# Side-chain chemistry at a nanobody interface with a Symploca SPOR domain protein

A protein surface that mixes greasy and charged groups is an awkward one to cover, because a binder must shield the hydrocarbon from water without stranding polar atoms. The site considered here, on a SPOR domain-containing protein from an unclassified Symploca, is such a surface: its helices and strands set leucines, valines and aromatic rings among arginines and acidic residues. The binder is a 125-residue nanobody. All structures and effects described are computed, and none comes from measurement.

Target sequence, possibly one domain of the protein: MNELERQVYLQRLCPWCLIKPLPNMQRTVVGRFRTQNDAEGHMRALHSLMPTNNYIVVFDPAPNQGETSL

Starting nanobody: QVQLQESGGGLVQAGGSLRLSCAASGRLFGFISVGWFRQAPGKEREFVATIRILGGDTYYTDSVKGRFTISRDNAKNTVYLQMNSLKPDDTAVYYCAASRVYTDEVSDESIYRYWGQGTQVTVSS

In silico complex, binder last:
């Protein structure tokens, strides 16, 4: 499985993405989750252990035909 | 770039113990799970154990339950595999692997995108 195929596979499996925004419009992926509840639960747990900047939960599914993903 | 470095492999007699370490170049909290796979000569790589970094839940393949213990030290950014009651069948190259994907399928190799180079464990009779 090449890297593009793996990325699509993981987006289909776990479309909910937890992001930590960084300066200069950069961001880092903290995790991917199957459900919104899991992503938000993980976000709350991280915040309680290590209060930090914003975390955001985004829905980032595999691309559909005719859409640009990512 | 995230790097994982295994250490602690070696030669040990059957019934003995080894402790493997996996040091991460970044914080462990940047991963959902960190665990271990192994590959014996002529066999496919197989899942051994993994730990959820945030909650500490552990998962093991059946053949190592009761003998192996996975743990982590968040302050040292290191995951450990304590291997007791070693058998010749445990002989393999052991790889540390990390995932940023949260699923119930924790043994699915496809969710682990970050891999170390491996450390040899040899168990003699």

Numbering is sequential along each chain and follows no antibody scheme. Every substitution is made in the binder, and each variant is built on and compared with the running best, initially the starting nanobody.

## The CDR1 and CDR3 contact surfaces

In the I32T variant, predicted recognition of the target is far poorer. I32, in CDR1, rests against target G31, F33 and H42, whereas the threonine variant yields no reliable bound structure. Threonine keeps the branch at the β-carbon but is smaller and carries a hydroxyl, which is probably costly to bury here.

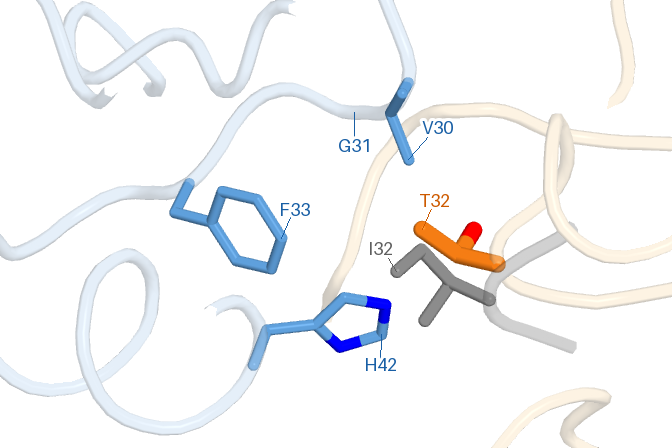
I32T beside target V30, G31, F33 and H42, with the old side chain in gray, the new one in orange and target residues in blue. These views use one predicted model apiece and draw its polar contacts as dashes; the text goes by what most predictions agree on, which may be fewer bonds.

According to the prediction, V101T makes the binder no better or worse at holding the target. Valine and threonine at this CDR3 position both lie against target L10 and C14. The two have nearly the same shape, and the patch apparently accepts a hydroxyl. V101 is retained.

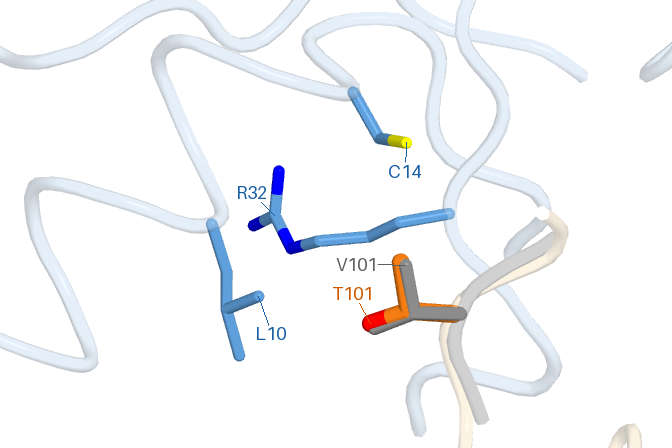
V101T with target L10, C14 and R32.

In the model, Y102F renders the binder no more or less sticky toward the target. Either CDR3 residue forms a main-chain hydrogen bond with the backbone of target R32 and contacts target F33 and D38. The tyrosine hydroxyl therefore seems to add little, and the running best is unchanged.

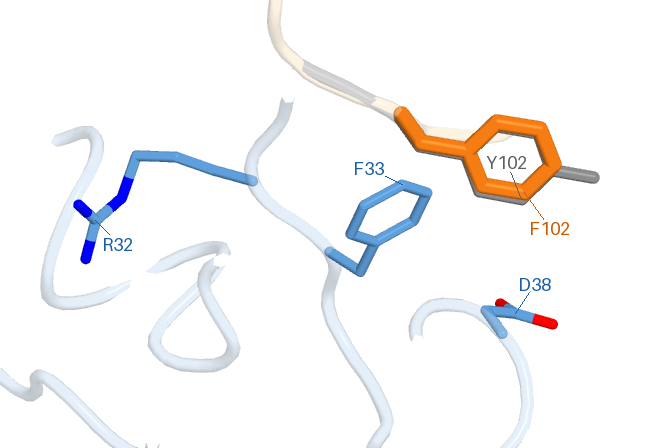
Y102F with target R32, F33 and D38.

With F29R, the predicted affinity of the binder for the target stays about where it was. F29, in CDR1, covers the apolar target residues L49 and M50; the arginine variant instead has a backbone hydrogen bond to target R34. Because the binder also docks differently, the result does not show that arginine suits the original patch. F29 stays.

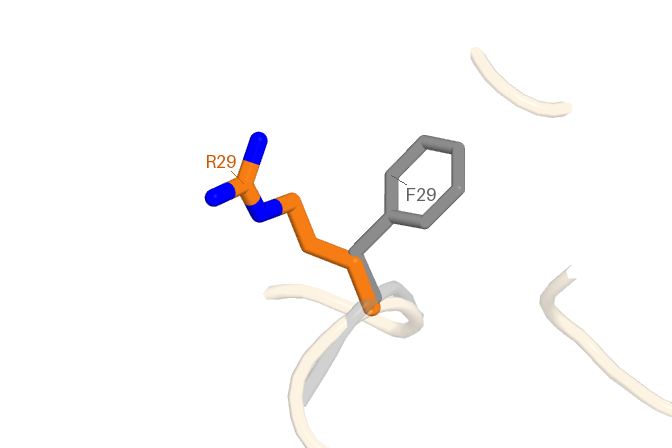
F29R, with the old binder laid onto the new pose and no target residue near enough to be drawn.

## Along the target strand from V29 to F33

The likely effect of R100V is that binding gets stronger. The backbone hydrogen bond from this CDR3 position to target R32 persists, and valine adds a contact with target V30. A short, β-branched side chain suits strand pairing, and removing a positive charge from the vicinity of target arginines may also help. This variant becomes the running best.

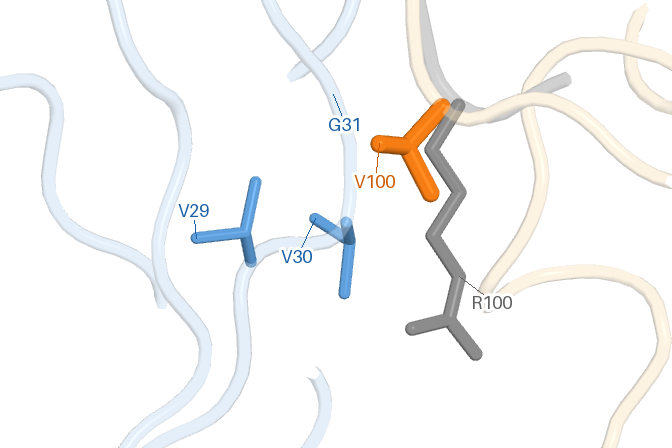
R100V with target V29, V30 and G31.

Our model suggests that I32L severely hinders recognition of the target. The fit of isoleucine against target G31, F33 and H42 gives way to a complex that cannot be placed with confidence. Leucine has the same size and similar hydrophobicity but branches one carbon farther out, which points to shape as a constraint. It is rejected.

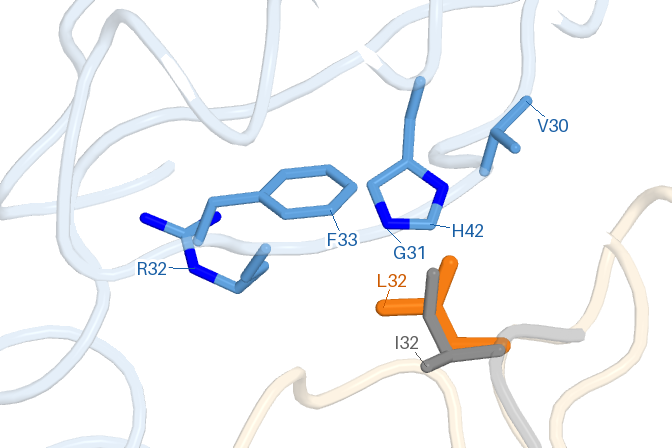
I32L with target V30, G31, R32, F33 and H42.

In the Y102H variant, computed recognition of the target is intact. In the running best, Y102 pairs with the backbone of target R32 and leans on target F33, and histidine does both. A smaller, more polar ring appears sufficient, but without a gain it is not adopted.

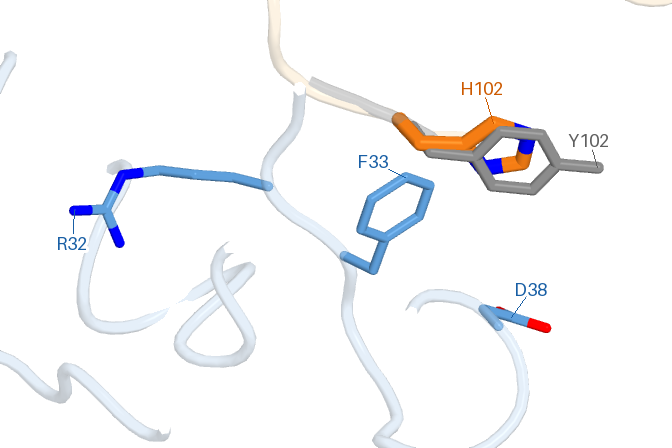
Y102H with target R32, F33 and D38.

According to the prediction, Y102E makes the binder much worse at holding the target. No dependable pose remains in which to find the tyrosine's contacts with target R32 and F33. Glutamate lacks the flat ring shared by the tolerated residues and would bring a negative charge near target D38; either could account for the loss. Y102 is kept.

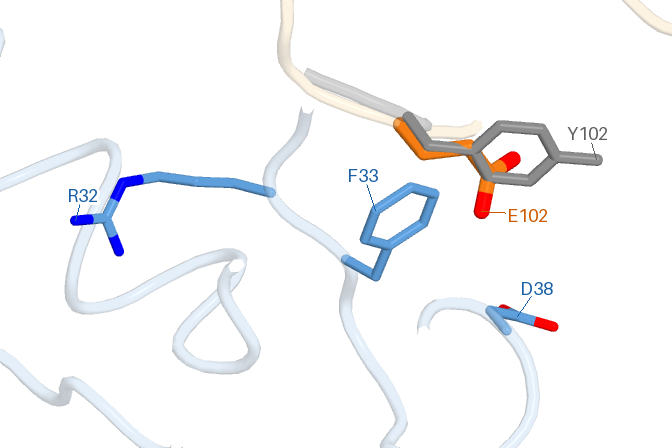
Y102E with target R32, F33 and D38.

As modelled, V100D leaves the binder about as sticky toward the target as before. Aspartate preserves the backbone bond to target R32 and exchanges valine's contact with target V30 for a salt bridge with target R6, while binder V101 loses touch with target C14. The charge pair plausibly offsets the lost packing. V100 remains, although both residues are short and free of the original positive charge.

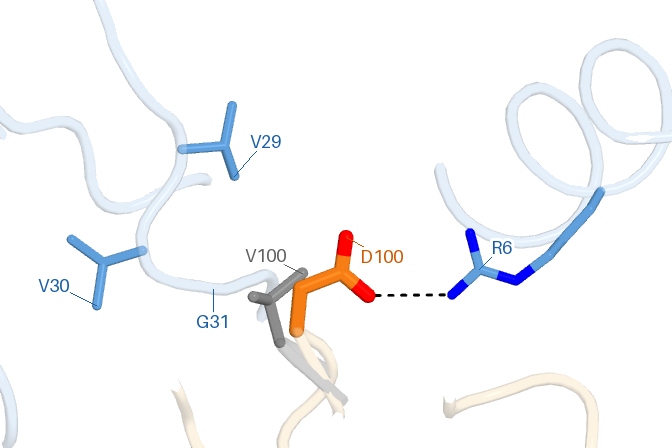
V100D with target R6, V29, V30 and G31.

## The target's N-terminal helix and the CDR1 contact

With S110N, the computed affinity of the binder for the target rises. In the running best, S110 of CDR3 only grazes target R6, Y9 and L10. Asparagine reaches target M1 and Y9 and has a backbone hydrogen bond to target R6. Elsewhere, binder V100 picks up target V29, and binder D108 recovers the hydrogen bond to target Y9 seen in the starting design, so the benefit may come from better seating of the whole loop. S110N joins R100V in the running best.

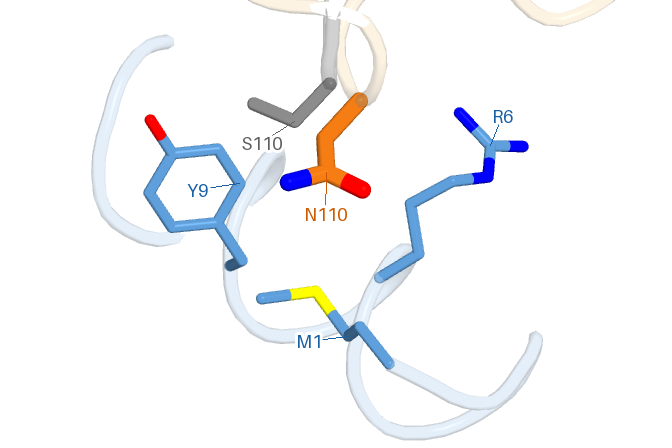
S110N with target M1, R6 and Y9.

The likely effect of I32H is that binding gets much weaker. Where isoleucine nestles against target G31, F33 and H42, histidine gives no credible docked arrangement. A broad, polar ring presumably fits poorly in a space suited to a compact aliphatic group, and I32 is retained.

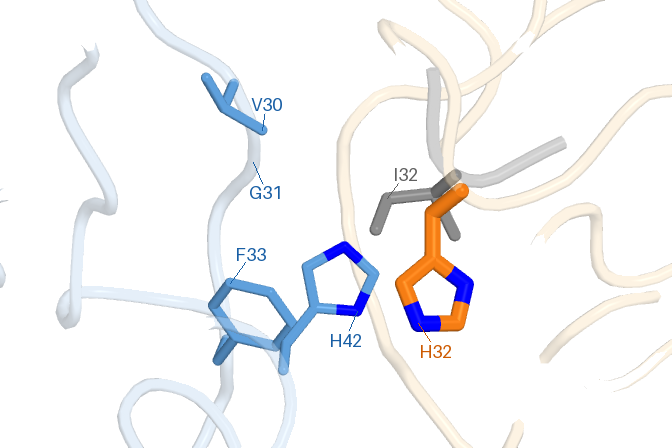
I32H with target V30, G31, F33 and H42.

Our model suggests that R113D enhances recognition of the target. R113, in CDR3, forms a salt bridge with target E3 but also lies against target R6, bringing like charges together. Aspartate gives up the E3 pairing and forms a salt bridge with R6 itself. Turning that repulsion into attraction apparently outweighs the lost bridge, and R113D is carried forward.

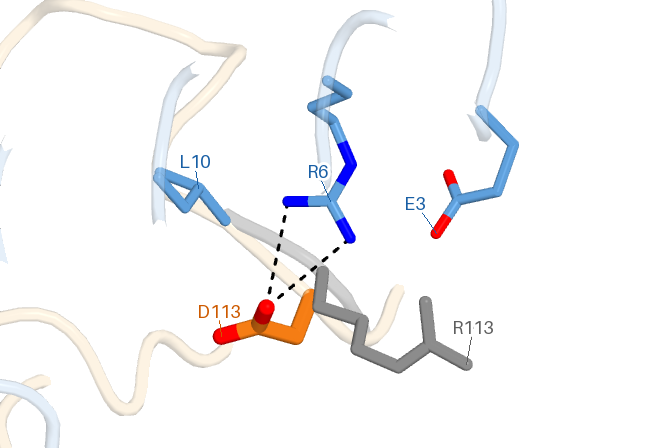
R113D with target E3, R6 and L10.

In the N110K variant, predicted recognition of the target is essentially unchanged. With D113 present, N110 retains just its backbone hydrogen bond to target R6. Lysine keeps this bond and extends over target M1 and Y9, but the extra contact brings no evident benefit, so N110 stays.

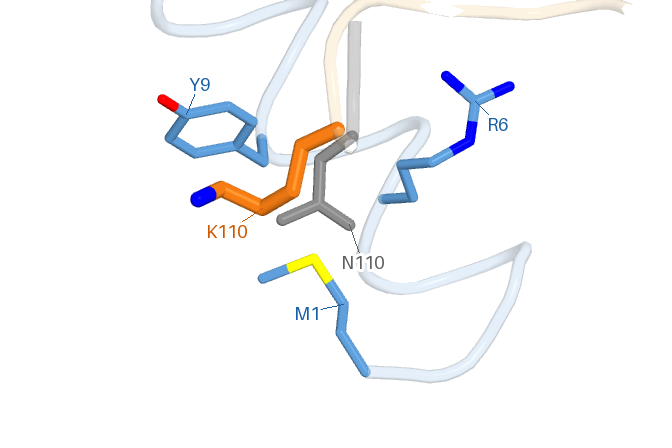
N110K with target M1, R6 and Y9.

According to the prediction, N110E makes the binder neither better nor worse at holding the target. Glutamate maintains asparagine's backbone bond to target R6 and adds packing against target M1, R6 and Y9. Since opposite charges fare alike, the main-chain interaction probably matters more here than side-chain charge. The running best is unchanged.

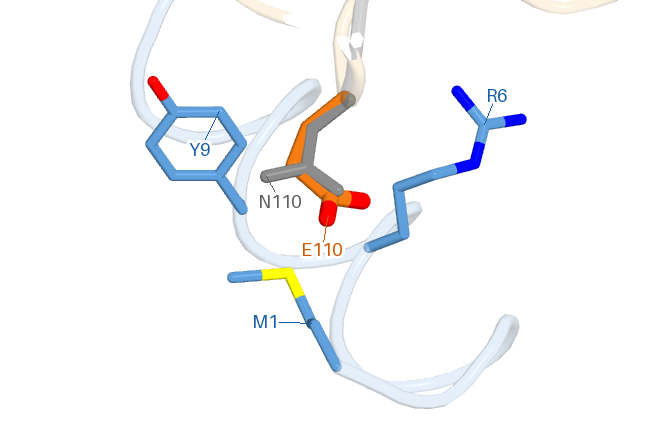
N110E with target M1, R6 and Y9.

## The patch around target F33 and the base of CDR3

In the model, Y102F on the present running best renders the binder no more or less sticky toward the target. Phenylalanine reproduces the tyrosine's backbone bond to target R32 and its contact with target F33. The hydroxyl again looks dispensable, even after the changes elsewhere in CDR3, and the substitution is not taken up.

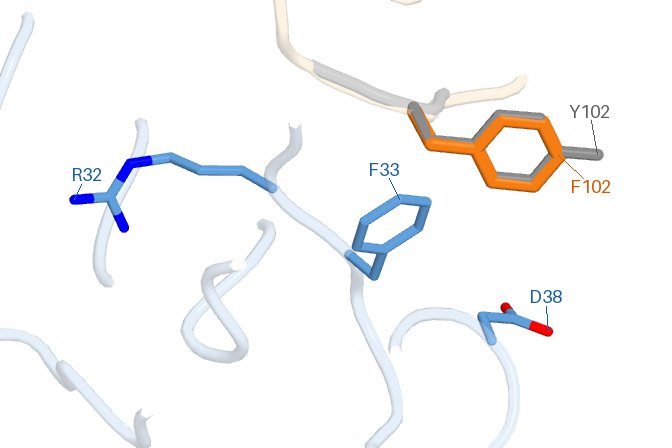
Y102F with target R32, F33 and D38.

With I32V, the expected affinity of the binder for the target holds roughly steady. Isoleucine sits firmly on target G31, F33 and H42, while the shorter valine only brushes target V30, G31 and H42. Valine is both apolar and β-branched, a combination that threonine, leucine and histidine each lack, which may explain why it is tolerated despite the looser fit. I32 stays.

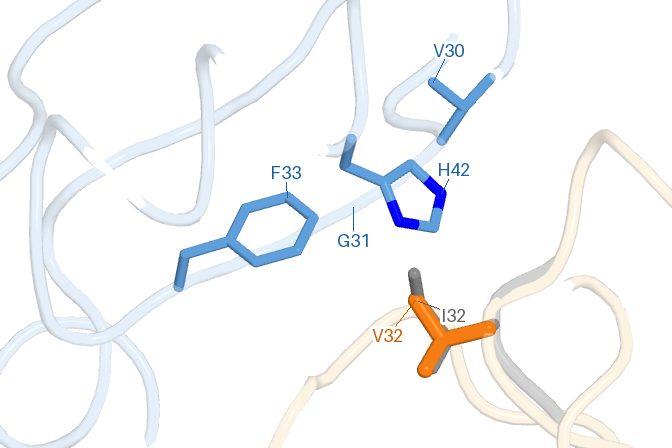
I32V with target V30, G31, F33 and H42.

The likely effect of Y114L is that binding gets far weaker. Y114, at the base of CDR3, has no persistent contact with the target, yet the leucine variant cannot be docked with confidence. Interface contacts do not explain this; the tyrosine may help hold the loop in shape. It is retained.

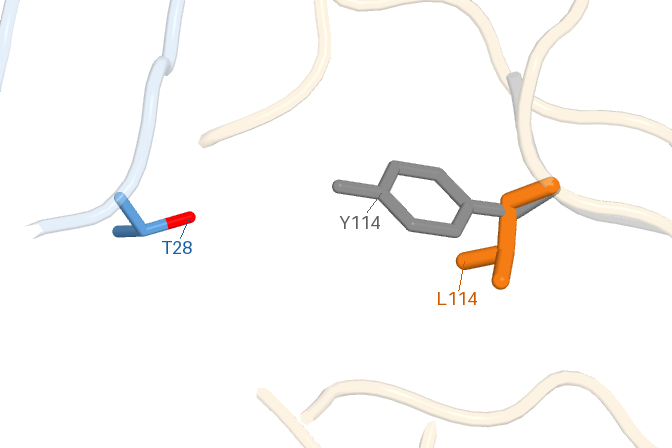
Y114L laid onto the earlier design's pose, with target T28.

## The complete interface

The best design overall carries R100V, S110N and R113D. It is predicted to bind far better than the starting nanobody, and its interface is modelled with confidence.

Final nanobody: QVQLQESGGGLVQAGGSLRLSCAASGRLFGFISVGWFRQAPGKEREFVATIRILGGDTYYTDSVKGRFTISRDNAKNTVYLQMNSLKPDDTAVYYCAASVVYTDEVSDENIYDYWGQGTQVTVSS

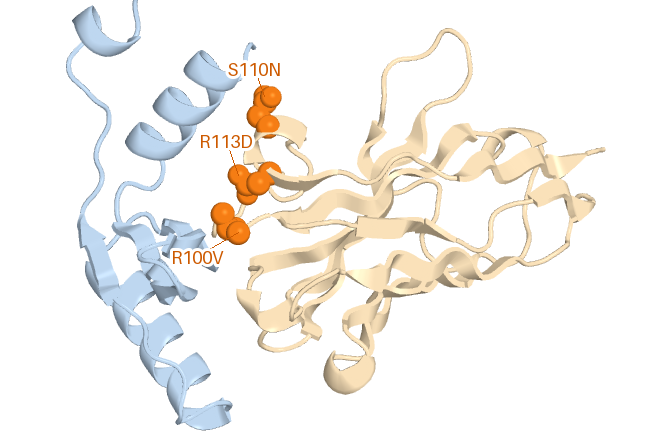
The whole final complex, with the target in pale blue, the binder in pale orange and side chains that differ from the start as orange spheres.

The predictions favor a binder whose CDR3 backbone pairs with target R32 through positions 100 and 102. Position 100 does better with a short side chain than with arginine, whether valine against target V29 and V30 or aspartate toward target R6. Position 102 needs a ring against target F33, with tyrosine, phenylalanine and histidine all serving. Position 32 calls for an apolar, β-branched residue near target G31 and H42.

Along the N-terminal helix, the predictions favor aspartate at 113 to pair with target R6. They prefer asparagine to serine at 110, where lysine and glutamate do about as well as asparagine. V101, replaceable by threonine, covers target L10 and C14. F29 on target L46, L49 and M50, L54 on target H42 and A45, and D108 bonded to target Y9 complete the modelled interface, although the variants do not establish their individual importance. The choices to avoid are threonine, leucine or histidine at 32, glutamate at 102, arginine at 100 or 113, and leucine in place of Y114.